# Editing a helical minibinder against CheW

The starting design was a 94-residue minibinder that laid three helices against the chemotaxis protein CheW from Solimonas.

Target sequence: MSALARKTDGEFARWVCFGLGSQEYGLPILQVHEVLRPLPIEPVPGAPDIVPGVVNLRGQVVTVIDLRRYLVLPVTPIGTETRIVVVEHDGETFGLLVDRIGEVSKIALNAIKPVPTLHRQGNRYGFAGVVGRGAVLLTLLDVDALFAAMPR

Starting binder sequence: SKKKKEKLGLKLFNLFQKLYKANKKFVKAVFEDDDEEIEKVSEEIDKIFEEITDVYMKLVGDKSEKARNAFQPLLMILIVNVLQVLAKEYKKNQ

In silico complex, binder last:
């Protein structure tokens, strides 16, 4: 094994995994501030369909993004497993509404495979890669790319 | 014009069938950790992606970059969603 291969061997990143309907996604743990049970969401008139409203997080107004609507997935009522994943983008705090939270997974960097077509287009769709994990294909997201791809 | 739209619709349908088959190969390659096959199939999917885009733009009669930029993210999201469904089917049949 070459010195270069040994240098990159064993590198990992930790991902907060979550579910949207029957699908599994992940965000880098370093991009997740906290995970909350749903707070009351106050609708905002004129907000895009992907924004159900805002929540009051310890006195801070936090905009909620419904990832199910952004990713064109089934939208079900808020339930006991529903969570809000708090993230930051450009110095602003947002809440990502997800159907359930999963484990924090330690994923080797070399196990992450490119999403088809992304290497020609750059990361303009919010997808960072895919990885086979047990019986599922875990789709990895990047917070900044995700927000750059969103309307408005 | 009606015959042209029917031909384009059939071509689009056939391209989505090709995409589905390529997505199945991609899923298999990912679970087998076959990086060479992943790269090969990814290039195949990229080609089909552009062909679908071109045929769709002709079908709707709008070849502007604005229409293209509105369509391609939806197609990409569709690809990712289908990959997850196919992954479950692949593992169910193992």

Helix 1 rested F26 and F31 on target P116, V130, G132 and V136, while binder D33 and D35 paired with target K113. Helix 2 followed the target loop from K113 to R120. Helix 3 ran across target Y125, F127, L71 and L137, with hydrogen bonds around S22 and E24.

Every structure and outcome here was computed, and none comes from a binding measurement. Each variant was compared with the parent, the best design at that point. Edited positions always belong to the binder.

## N69->D and P73->Q

With N69->D and P73->Q in helix 3, predicted affinity increased. N69 had only grazed target R124, whereas aspartate formed a salt bridge with it. Glutamine kept the proline's contact with target Y125 and added hydrogen bonds to Y70 and the A149 backbone. Either gain could have been responsible, and both edits were carried forward.

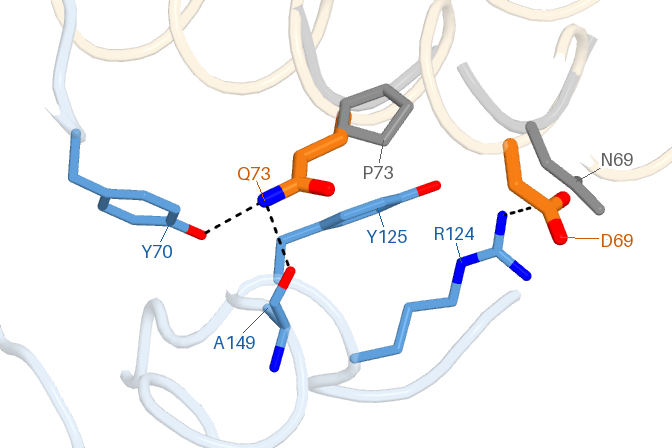
P73->Q and N69->D beside target Y70, R124, Y125 and A149, with old side chains gray, new ones orange and target residues blue. Each close-up shows one of several predicted models, with close polar atoms joined by dashes; the description keeps to bonds found in a majority of the models.

## S42->L, Q72->E and M76->Q

Combining S42->L, Q72->E and M76->Q was predicted to boost binding. In helix 2, leucine covered target P114 and P116, a nonpolar surface that serine had scarcely used. E72, replacing a glutamine that skimmed target Y125, lay against L118 and paired with R124. Q76 gave up methionine's contact with target V115, kept Y125 and F127, and hydrogen-bonded to T117 and the P116 backbone.

Binder E39 and E43 also gained salt bridges to target R120. The credit could not be divided, and this variant became the parent.

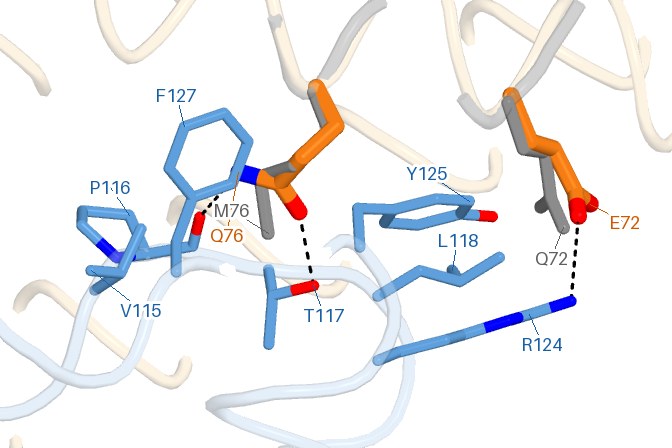
M76->Q and Q72->E with target V115, P116, T117, L118, R124, Y125 and F127.

## L42->Y, F49->Y and L83->Y

The variant carrying L42->Y, F49->Y and L83->Y ranked worse and was dropped. Y42 added target R120 and a hydrogen bond to the P114 backbone, Y49 kept the same neighbors, and Y83 shifted from P116 to V115, V130 and L137. However, binder Q76 and Q84 lost their hydrogen bonds to target T117 and T139, so the added bulk may have disturbed the fit.

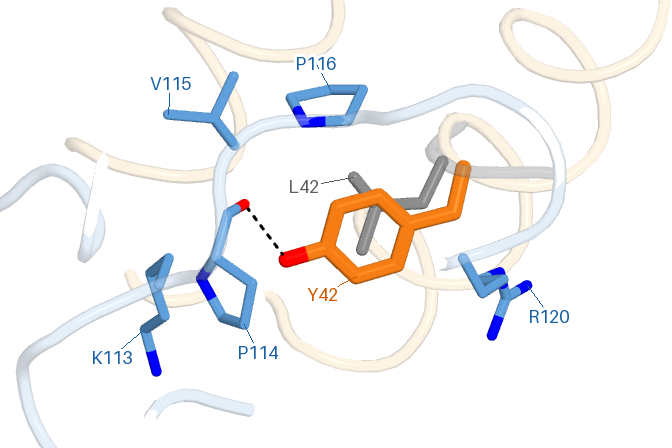
L42->Y with target K113, P114, V115, P116 and R120.

## L42->W, Q73->A and K88->W

Together, L42->W, Q73->A and K88->W were computed to be unfavorable, so the parent stayed. Tryptophan 42 reached target H119 and the V115 backbone, but binder E39 and E43 parted from R120. Alanine could not hold glutamine's bonds to target Y70 and A149, though its backbone bonded to Y125. W88 exchanged a hydrogen bond to target S22 for a faint touch on A135.

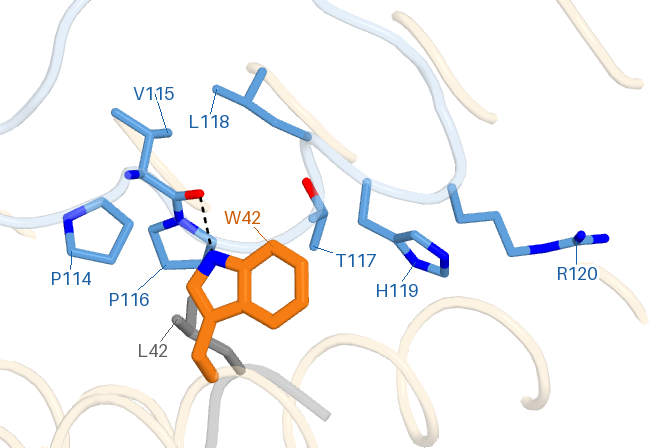
L42->W alongside the target loop from P114 to R120.

## I77->R and I79->V

Predicted affinity decreased with I77->R and I79->V in helix 3, and neither was kept. Isoleucine 77 had sat between target L71 and F127; arginine left F127 and bonded to the Y70 backbone, while binder Q73 lost its own bond to Y70. A charged side chain probably suited this hydrophobic spot poorly. Valine gave up only a marginal contact with target P116.

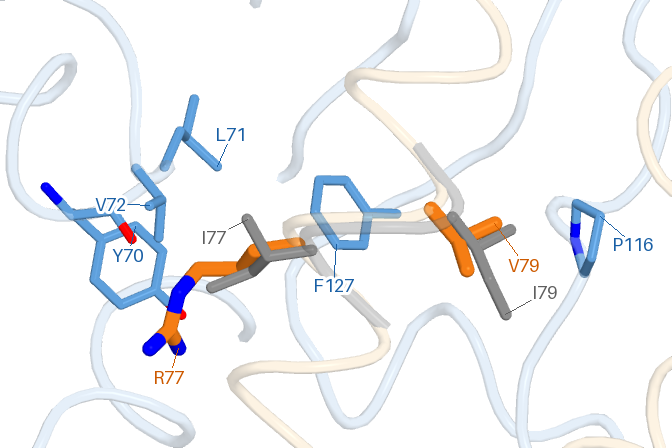
I77->R and I79->V with target Y70, L71, V72, P116 and F127.

## L83->M and Q84->A

L83->M with Q84->A was predicted to be tolerated, without displacing the parent. Methionine extended from target P116 to V130 and L137, while alanine kept Q23 but lost the hydrogen bonds to T139 and the E24 backbone. Either the extra packing offset that loss, or those bonds contributed little.

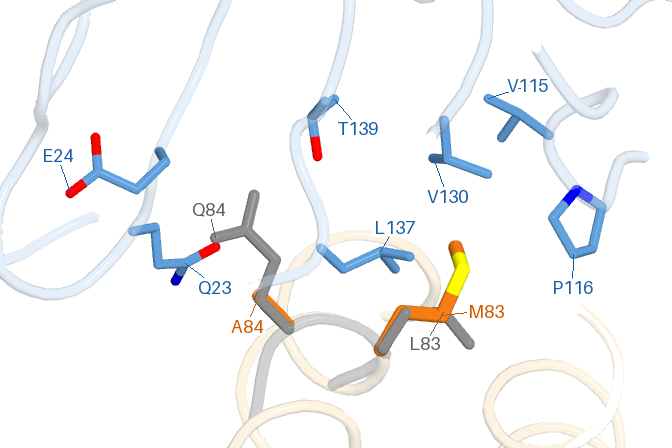
Q84->A and L83->M with target Q23, E24, V115, P116, V130, L137 and T139.

## E72->Q, Q73->E and Q76->V

The set E72->Q, Q73->E and Q76->V was predicted to be damaging and was discarded. Neutral Q72 lost target R124 and L118. E73 remained against Y125 but no longer bonded to Y70 or A149; unlike an amide, a carboxylate cannot donate a hydrogen bond. V76 preserved the packing but had no polar group to offer target P116 or T117.

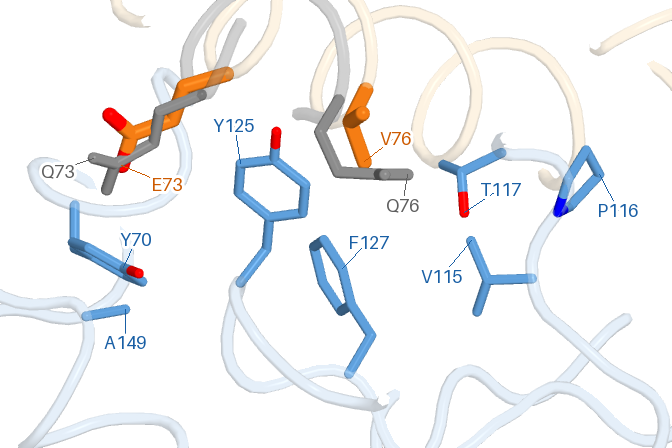
Q76->V and Q73->E with target Y70, V115, P116, T117, Y125, F127 and A149.

## N81->F and A87->L

Pairing N81->F with A87->L ranked far worse, leaving the parent in place. Asparagine had hydrogen-bonded to target Q23 and the L71 backbone, whereas phenylalanine found no lasting partner. Leucine added V136 to alanine's contact with L137. Farther off, binder E39 and E43 lost target R120, and binder R68 came close to that like charge, suggesting a shifted pose.

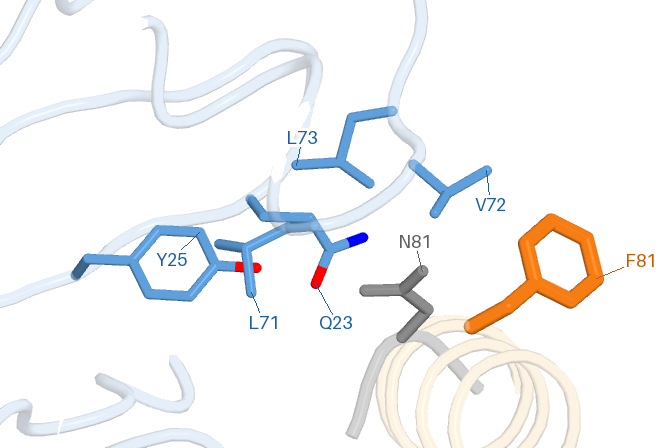
N81->F with target Q23, Y25, L71, V72 and L73.

## V30->S, F49->L and Q73->P

V30->S, F49->L and Q73->P were together predicted to diminish binding and were not retained. In helix 1, serine only brushed target K113, against which valine had rested. L49 still met target T117 and L118. Restoring proline at 73 kept Y125 but removed the hydrogen bonds to Y70 and A149, a plausible source of the decline.

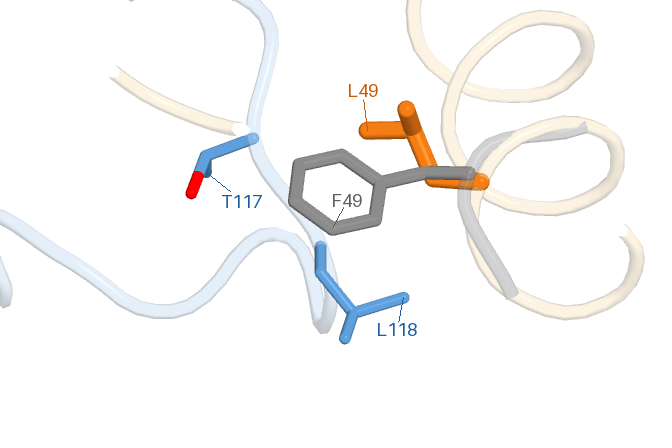
F49->L beside target T117 and L118.

## K4->L, K58->E and K88->V

Predicted affinity was essentially unchanged by K4->L, K58->E and K88->V, and the parent was retained. Positions 4 and 58, in helices 1 and 2, were clear of the target before and after. Valine dropped the lysine's hydrogen bond to the target S22 backbone, and binder E43 lost R120, so both interactions appeared dispensable here.

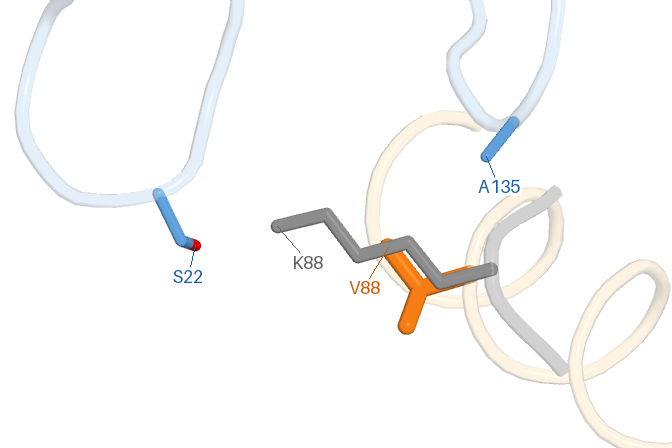
K88->V with target S22 and A135.

## D35->P, E72->S and V80->A

The combination of D35->P, E72->S and V80->A ranked worse and was set aside. Proline removed a salt bridge to target K113, and serine removed one to R124 while barely reaching L118. Alanine still touched target F127 but fell short of T139. Each edit gave something up, so none could be blamed alone.

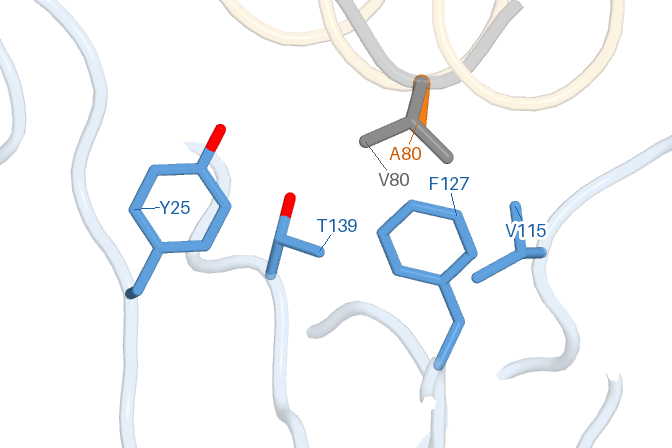
V80->A with target Y25, V115, F127 and T139.

## L42->S and Q84->E

L42->S with Q84->E was computed to be unfavorable and went no further. Glutamate preserved glutamine's hydrogen bonds to target E24 and T139, although it placed a negative charge beside the acidic E24. Serine largely uncovered target P114 and P116, and binder E39 and E43 lost R120. Helix 2 seemed to have loosened its hold on the loop.

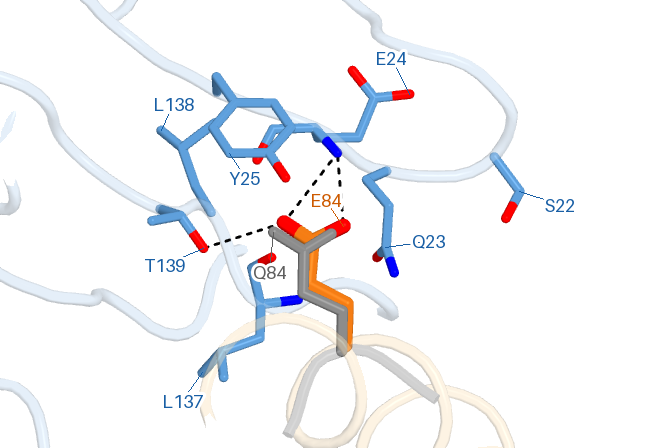
Q84->E with target S22 to Y25 and L137 to T139.

## L42->S and Q73->N

When L42->S was joined by Q73->N, predicted affinity fell, and the parent stood. Serine lost the target prolines altogether, and the bridges to R120 disappeared again. Asparagine has the same amide as glutamine on a chain one carbon shorter. It still met target Y125 but apparently could not reach Y70 or A149.

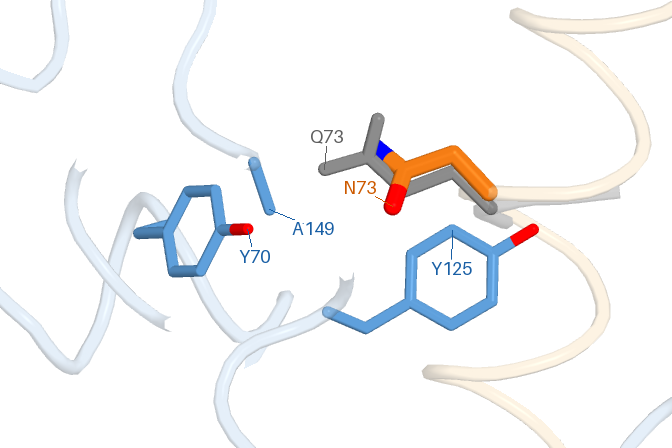
Q73->N with target Y70, Y125 and A149.

## L42->F and E72->R

L42->F and E72->R were predicted to be severely damaging as a pair and were rejected. Phenylalanine spread beyond the target prolines to V115, T117 and H119, yet binder E39 and E43 lost R120. Arginine 72 gave up target L118 and the salt bridge to R124. Placing a positive charge near that arginine probably contributed, though the edits were not separated.

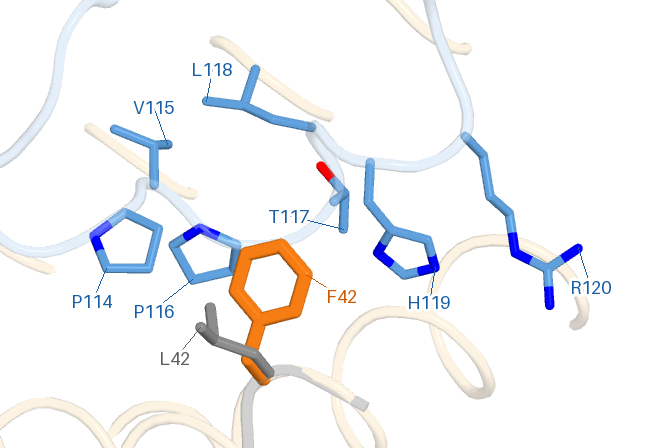
L42->F against target residues P114 to R120.

## I38->Q and A87->L

With I38->Q and A87->L, predicted affinity dropped sharply, and neither edit was adopted. Glutamine in helix 2 nearly lost the contact that isoleucine had made with target K113. Leucine touched only L137, as alanine had, while binder F31 left target G132 and binder R68 again approached R120. This recurring shift suggested that leucine was too large at 87.

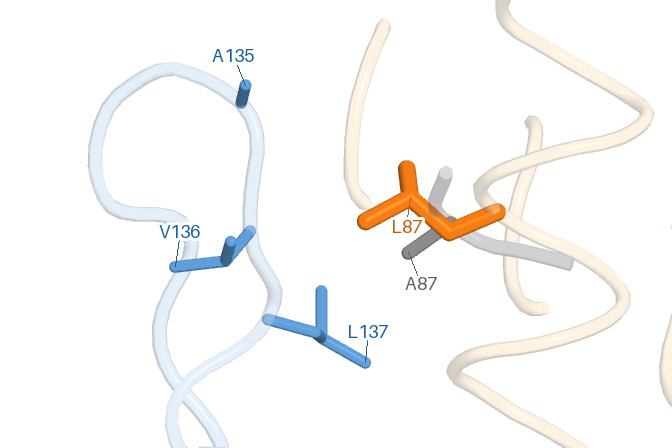
A87->L with target A135, V136 and L137.

## E39->D and E72->M

The variant with E39->D and E72->M ranked below the parent and was dropped. Aspartate kept the charge but, presumably too short, lost the salt bridge to target R120, as did binder E43. Methionine could not pair with target R124 and did not retain L118 either, merely skimming Y125.

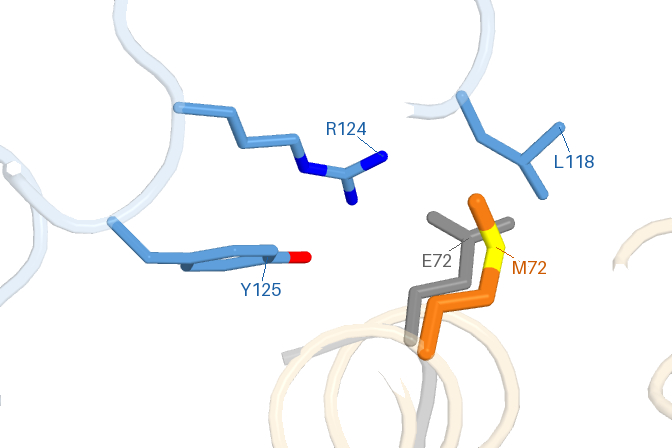
E72->M with target L118, R124 and Y125.

## V80->L and A87->E

V80->L together with A87->E was predicted to diminish binding greatly, so the parent remained. Leucine kept target F127 and traded T139 for V115. Glutamate added V136 and a hydrogen bond to the L137 backbone, but brought bulk and charge to a hydrophobic strand. Binder I77 lost target F127 and binder E72 lost R124, as though the larger side chains had displaced helix 3.

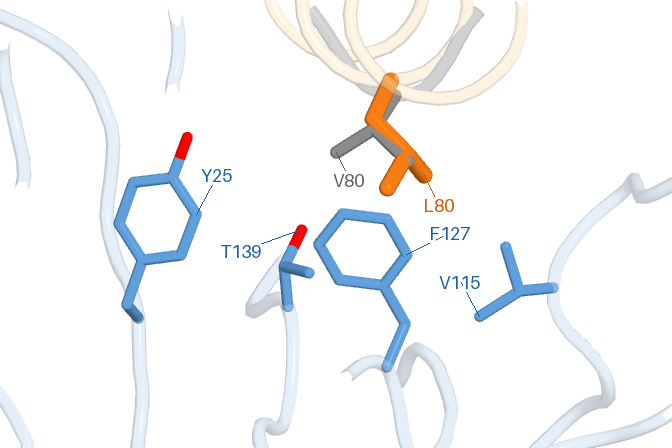
V80->L with target Y25, V115, F127 and T139.

## The resulting design

The best design overall carried S42->L, N69->D, Q72->E, P73->Q and M76->Q. It ranked far better than the start, and its interface was predicted with confidence.

Final binder sequence: SKKKKEKLGLKLFNLFQKLYKANKKFVKAVFEDDDEEIEKVLEEIDKIFEEITDVYMKLVGDKSEKARDAFEQLLQILIVNVLQVLAKEYKKNQ

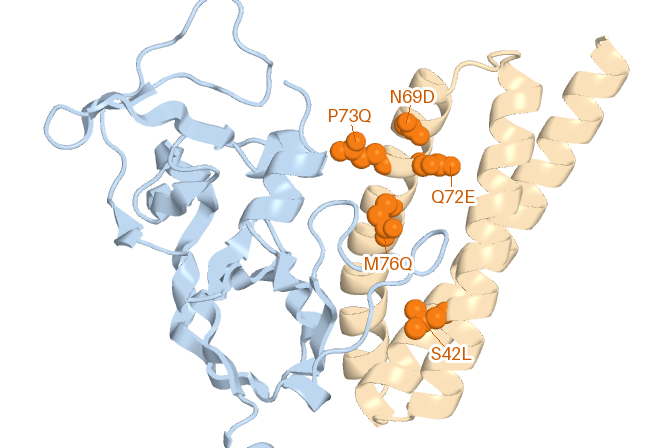
The whole final complex, with the target pale blue, the binder pale orange and side chains that differ from the start as orange spheres.

## What CheW wants from a binder

The predictions favored acidic side chains facing the target's basic loop: binder D33 and D35 at K113, E39 and E43 at R120, and E72 at R124. In the final model it was E72, rather than D69, that held R124, and every variant replacing it ranked worse. Glutamine was favored at 73 and 76, where its length and amide reached target Y70, A149 and the P116–T117 segment. Binder N81 supplied a further polar link, to target Q23 and L71.

Nonpolar contacts came from binder F26, F31, I38 and F49, with moderately sized aliphatic residues favored at 42, 77 and 80. Leucine fitted the target prolines at 42, whereas variants with serine or an aromatic ring there fared worse. Position 87 appeared to need a small residue against target L137, since every variant enlarging it ranked far worse. Positions 4, 58 and 88 accepted change, as did L83->M paired with Q84->A.

Because edits always came in groups, these preferences remain inferences. The predictions argued against positive charge at 72 or 77, bulk at 87, and exchanging the hydrogen-bonding amides at 73, 76 and 81 for nonpolar side chains.